Student: The target is GTP cyclohydrolase I from Acidobacteriota: MAFDTARAAAAVGELLRAFGADAASPELAETPQRVADFWAERLSGYGQDPSQELQPLPGVLAPCPVILDRVPFVSTCEHHLAPFEGFATIGYLPGEGGTVGLSKLVRVVQGYANRLQVQERLTHQIAQALETHLRPAAWGVKLVAVHTCMSHRGPKTPQVPVTTQVLGGQWLTQPPASFQA

The starting minibinder is: GRPFRYTLYIPEELMTAAEFEAEVEELLAERPTIVPGTRPEVEYRREPYGDDGRIYFIADIIYLSAADPAEAARN

This is the structural model for those sequences.
Amino acid sequence: MAFDTARAAAAVGELLRAFGADAASPELAETPQRVADFWAERLSGYGQDPSQELQPLPGVLAPCPVILDRVPFVSTCEHHLAPFEGFATIGYLPGEGGTVGLSKLVRVVQGYANRLQVQERLTHQIAQALETHLRPAAWGVKLVAVHTCMSHRGPKTPQVPVTTQVLGGQWLTQPPASFQA
Amino acid sequence: GRPFRYTLYIPEELMTAAEFEAEVEELLAERPTIVPGTRPEVEYRREPYGDDGRIYFIADIIYLSAADPAEAARN
Repeated sequence: MAFDTARAAAAVGELLRAFGADAASPELAETPQRVADFWAERLSGYGQDPSQELQPLPGVLAPCPVILDRVPFVSTCEHHLAPFEGFATIGYLPGEGGTVGLSKLVRVVQGYANRLQVQERLTHQIAQALETHLRPAAWGVKLVAVHTCMSHRGPKTPQVPVTTQVLGGQWLTQPPASFQA
Repeated sequence: GRPFRYTLYIPEELMTAAEFEAEVEELLAERPTIVPGTRPEVEYRREPYGDDGRIYFIADIIYLSAADPAEAARN
């Protein structure tokens, strides 16, 4: 999908002028296009279905858990377009669907994160993609992230993490260490 | 559908218990892939989590997911 960044830049210019910023000044002249380009990258997850990275290959010889920890991600909160960022833990125990390369797990996290999101939905979308496309014996996704929009809720402005986790299959009741406290 | 266990951990310093429960209700009211006619089971807790010394509001949610895209489309 090709984004209309010229239209986005024009809209940013109007936004700045609405709040009294001189978008034509030398200090801000490039800002509308820079913002448009930045958002085109931050919303790139709308360009294709991130779950398409999950094209498993059959032939697992012995089922061993596949878990990636501390996968960095940045996403954008849909309420105020403010970023939230942190780390993901993503994993599965292979089942009849087979396996996928480790880089594909990273790309699924980043693909869904590159949309307007709430952390709860982001966590579920990744978990659902794992279940649907890998048909695993067990799966899990944990996101730990700090939200800049939460820093405006009261007198506290902490860098305090919010954690969301989804588990399925055998890990519903027997999570591996990576999905425990 | 297969069961999913979704757990949300929010430090208590960010919101009240009533606000936390309202967030969970809003989450459950979203367009989730829950099998129609089933109800999620929710358990609320308030306890330490992780190694940061904080107390967290915790919601532990078990629900059946409509994992089949054709089944979800029929709903």

Tutor: All structures and outcomes here are a model's predictions, plausible but never measured.

Student: The first round changes the binder's R to P at position 2 and R to F at position 54. R2 touches target W139, salt-bridges E131 and hydrogen-bonds to P136's backbone; R54 touches target V160. Does this at least match the start?

Tutor: No, it is predicted to fall short. F54 keeps V160, but P2 loses the salt bridge and hydrogen bond, and binder F4 leaves target H124, A127 and Q128. Proline may distort the strand, though neither substitution is tested alone.

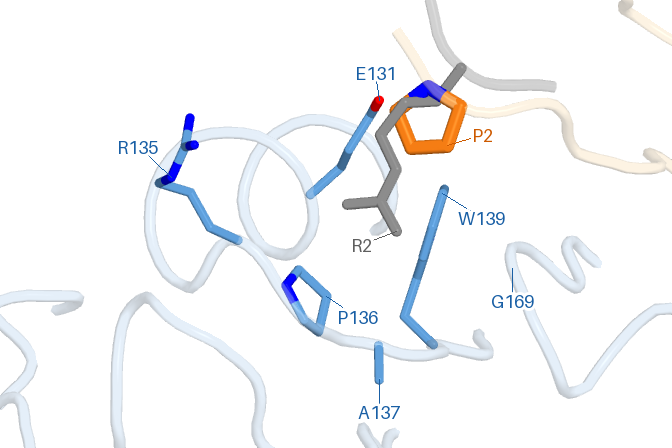
R to P at position 2 (old side chain gray, new orange), near target E131, P136 and W139 (blue). Throughout, dashed lines are the polar contacts of just the one model drawn; some don't hold up in repeat predictions, and the text doesn't count them.

Student: Binder Y9 pairs backbones with target T163 and rests against it, while P11 touches target V160 and P161. How does Y to Q at position 9 with P to F at position 11 fare?

Tutor: Far worse than the start, in the prediction. The model cannot place this binder reliably, so there are no contacts to explain why.

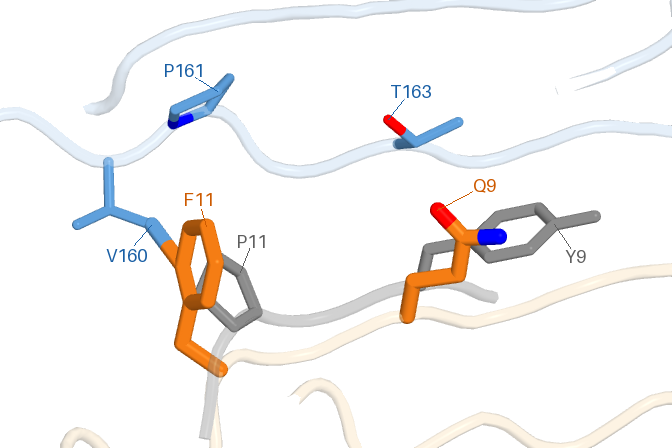
Y to Q at position 9 and P to F at position 11, with target V160, P161 and T163.

Student: Binder Y9 and Y49 both touch target T163, and Y49 also reaches A181. Does Y to S at position 9 with Y to L at position 49 outperform the start?

Tutor: No, it is predicted to underperform. S9 keeps the backbone bond and L49 keeps A181, but neither covers T163. Strand pairing probably benefits from large side chains lying across it.

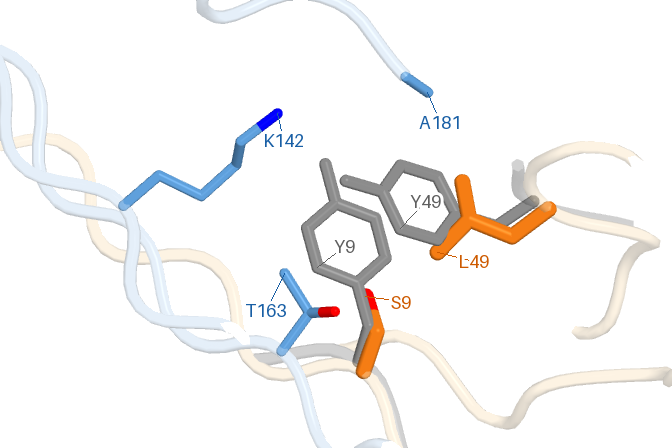
Y to S at position 9 and Y to L at position 49, with target T163 and A181.

Student: E26, in the binder's first helix, has no lasting target contact. Is binding preserved, improved or reduced by E to R at position 26?

Tutor: Predicted binding improves, making this the current lead. R26 has no lasting contact either. Binder E23 now lies near target E120, so a positive charge may ease repulsion between these acids.

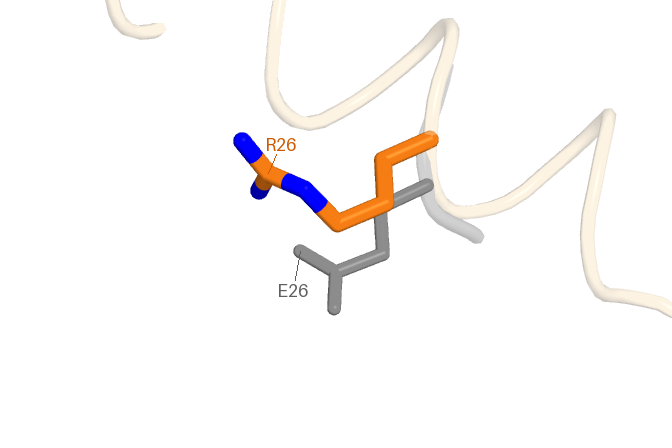
E to R at position 26, with no target residue close enough to show.

Student: Next come Y to M at position 9, against target T163, and R to T at position 54, against target V160. Is that at least as good as the current lead?

Tutor: No, the model puts it below. M9 keeps both interactions with T163, but binder Y49 loses that residue and T54 only grazes V160. Thinner packing at either spot could be responsible.

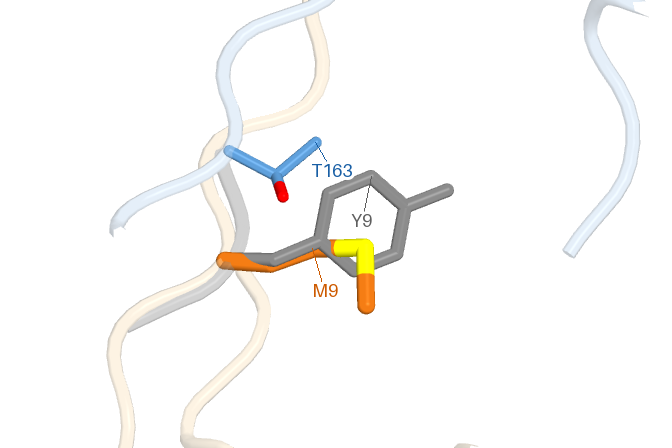
Y to M at position 9, with target T163.

Student: Binder P3 now only brushes the target around W139 and L172, and L27 rests on target E120. How does P to W at position 3 with L to M at position 27 fare?

Tutor: It fares better in the model, and both substitutions join the current lead. W3 and M27 touch much what their predecessors did, but binder Y6 gains a hydrogen bond to E120's backbone and binder R31 meets target H124. The pair may let neighbors settle more closely.

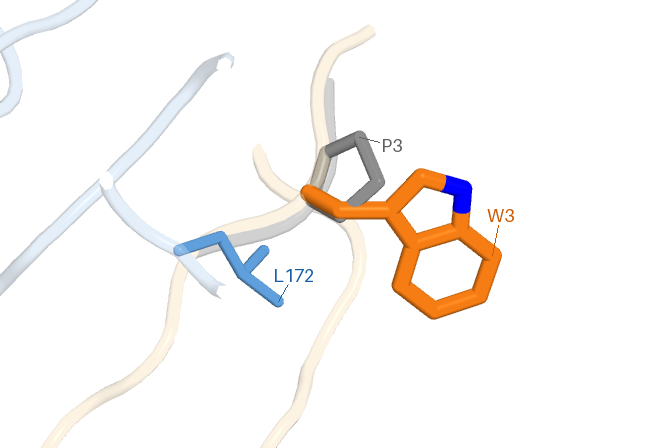
P to W at position 3, with target L172.

Student: Binder R54 leans on target V160. Does R to I at position 54 outperform the current lead?

Tutor: No, computed performance is on par, so R54 stays. I54 keeps the V160 contact, although binder L14 loses its own. A positive charge seems unnecessary here.

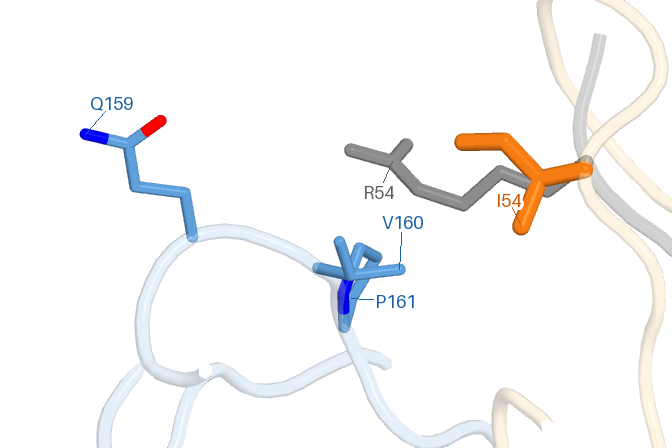
R to I at position 54, with target Q159, V160 and P161.

Student: Binder R31 touches target H124, and A66 skims target Q128. What happens to binding with R to M at position 31 and A to M at position 66?

Tutor: It is predicted to be preserved, and neither is kept. The methionines make similar contacts, suggesting that a long nonpolar chain can stand in for arginine against H124.

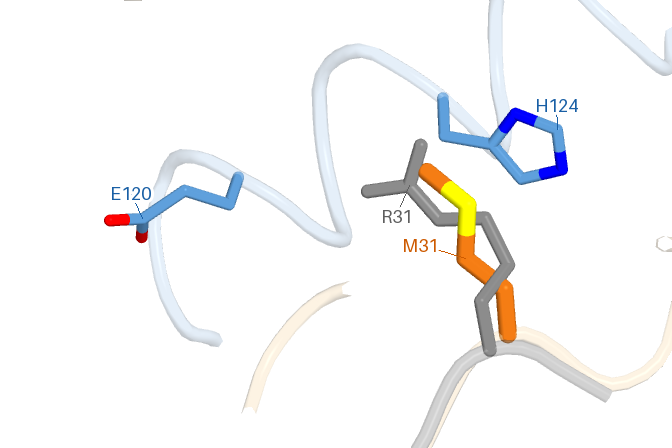
R to M at position 31, with target E120 and H124.

Student: Binder M27 lies against target E120, with A66 still skimming Q128. Does M to L at position 27 with A to V at position 66 at least match the current lead?

Tutor: No, it is expected to fall short, and the essentially unchanged contacts don't say why. Restoring leucine may undo an earlier benefit, but valine could also be the cause.

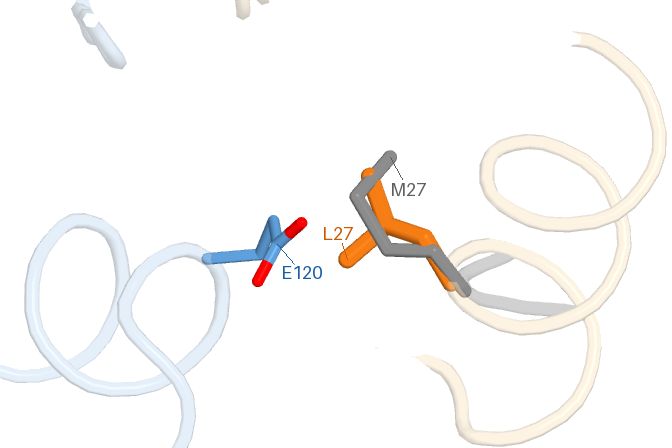
M to L at position 27, with target E120.

Student: Binder T7 pairs backbones with target Q165. How does T to Y at position 7 fare?

Tutor: About equally in the model, so T7 stays. Y7 keeps the bond and lays its ring against Q165, which apparently adds little.

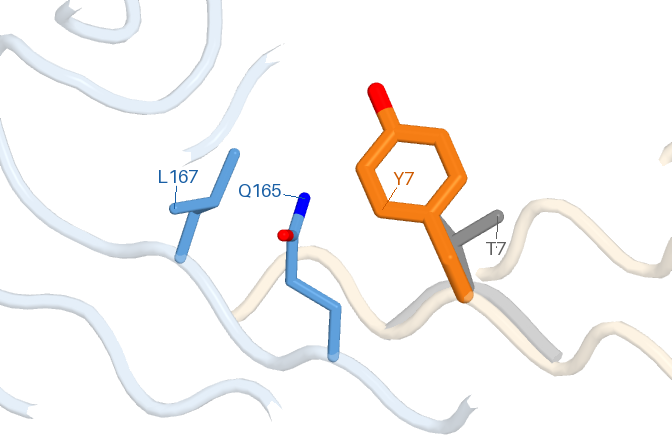
T to Y at position 7, with target Q165 and L167.

Student: Binder R5 pairs backbones with target L167, lies against L172 and hydrogen-bonds to its backbone. Binder A67 touches target T132. Does R to H at position 5 with A to L at position 67 beat the current lead?

Tutor: No, it is predicted to do far worse. H5 keeps the pairing but loses L172, probably for lack of reach. L67 only grazes T132 and its neighbors, and binder E30 approaches the like-charged target E78. Any of these could contribute.

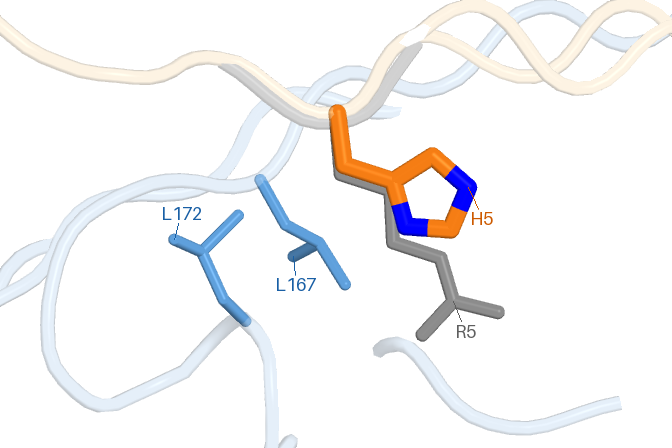
R to H at position 5, with target L167 and L172.

Student: Binder P11 touches target V160 and P161, and R54 shares V160. Is binding preserved after P to I at position 11 and R to E at position 54?

Tutor: Predicted binding is greatly reduced. I11 keeps only V160, which binder E54 and L14 no longer hold. Binder Y6 loses its hydrogen bond and Y49 leaves target T163, suggesting that the disturbance spreads along the interface.

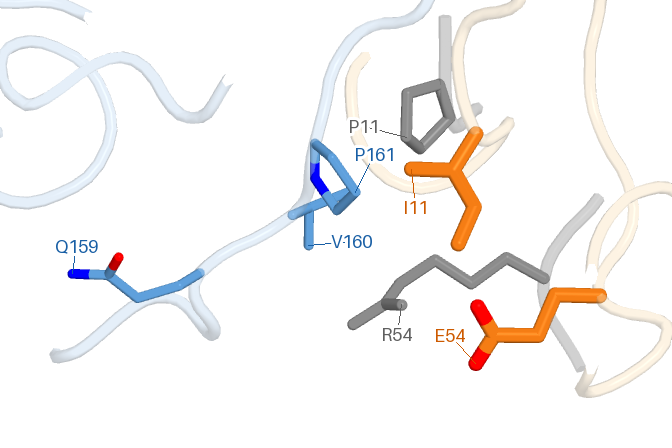
P to I at position 11 and R to E at position 54, with target Q159, V160 and P161.

Student: Consider T to I at position 7, where the backbone bonds to target Q165. Is that at least as good as the current lead?

Tutor: Yes, it matches it in the model, without replacing it. I7 keeps the bond. As with tyrosine, the backbone seems to matter more than the side chain.

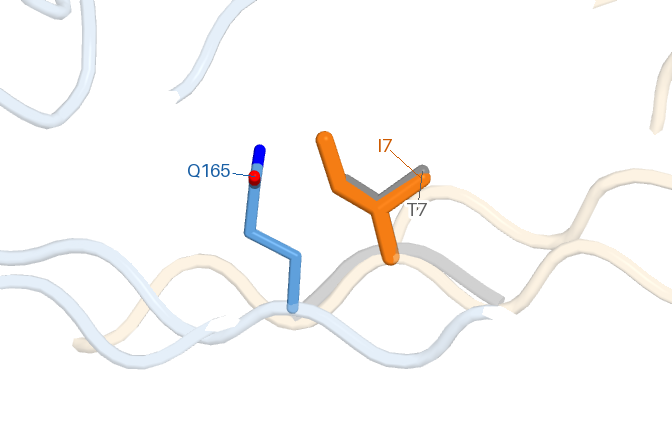
T to I at position 7, with target Q165.

Student: Binder Y6 hydrogen-bonds to target E120 and touches it, T164 and V166; binder T33 hydrogen-bonds to target H124. How does Y to T at position 6 with T to D at position 33 fare?

Tutor: About equally, by prediction, so the current lead stands. T6 keeps only V166, but D33 both bonds to and presses against H124, and binder L8 picks up T164. These gains may offset the missing ring.

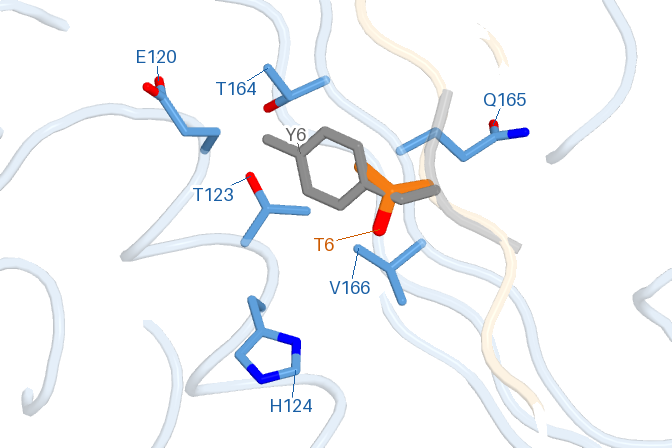
Y to T at position 6, with target E120, T164 and V166.

Student: Neither E23 nor P32 of the binder holds a steady target contact. Does E to H at position 23 with P to L at position 32 outperform the current lead?

Tutor: Yes, it is predicted to, and both carry forward. H23 hydrogen-bonds to target E120, L32 covers target H124, and binder R31 moves from H124 to target V118. Binder R2 and S65 each lose a hydrogen bond. Replacing an acid near E120 and adding nonpolar packing may both help.

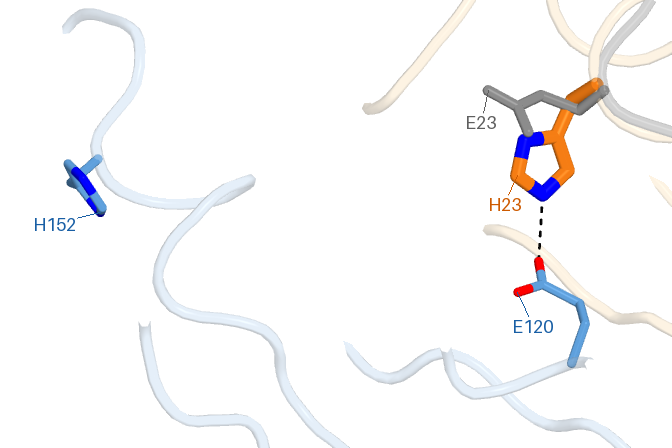
E to H at position 23, with target E120 and H152.

Student: Binder Y6 now also touches target T123 and H124, and Y9 still lies on target T163. Is binding preserved, improved or reduced by Y to T at both positions 6 and 9?

Tutor: Reduced, the model predicts. T6 touches only V166, T9 keeps only its backbone bond, and binder Y49 loses T163. Since T6 is tolerated alongside D33, the cost may come from position 9 or from lacking that compensation.

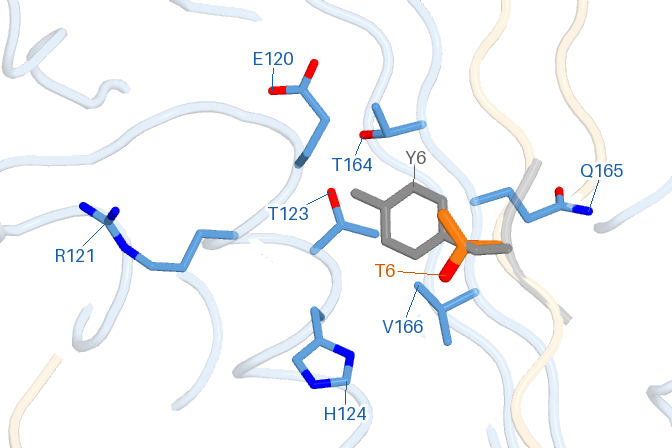
Y to T at position 6, with target E120, T123, H124, T164 and V166.

Student: Which design ranks highest overall?

Tutor: The one carrying W3, H23, R26, M27 and L32, predicted to bind far better than the start: GRWFRYTLYIPEELMTAAEFEAHVERMLAERLTIVPGTRPEVEYRREPYGDDGRIYFIADIIYLSAADPAEAARN

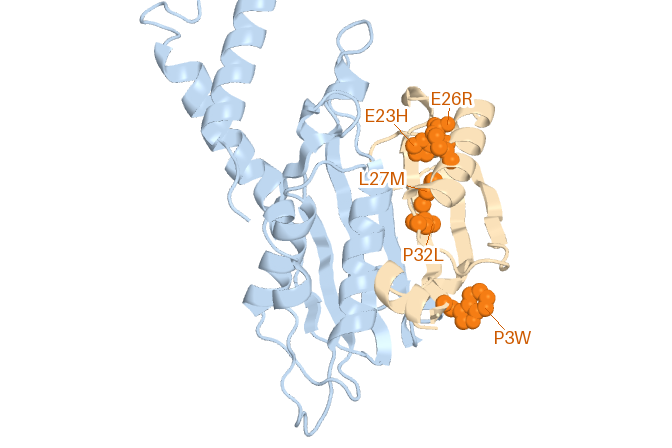
The final complex, with the target pale blue, the binder pale orange and side chains that differ from the start as orange spheres.

Student: What does this target want from a binder?

Tutor: The predictions favor a strand whose positions 5, 7 and 9 pair backbones with target L167, Q165 and T163. Along it, arginines at 2 and 5 reach target E131 and L172, aromatic F4 and Y6 lie between the target's helix and strand, and Y9 joins Y49 over T163. Binder P11 and L14 supply nonpolar contact around target V160. Near target E120, the model prefers neutral or positive side chains such as H23, R26 and M27, with L32 and Y63 against target H124.

Position 7 tolerates varied side chains, and position 54 accepts isoleucine. The predictions argue against crowding acids near E120 and against replacing binder R2, R5, Y9 or P11, though the evidence for those four comes entirely from paired substitutions.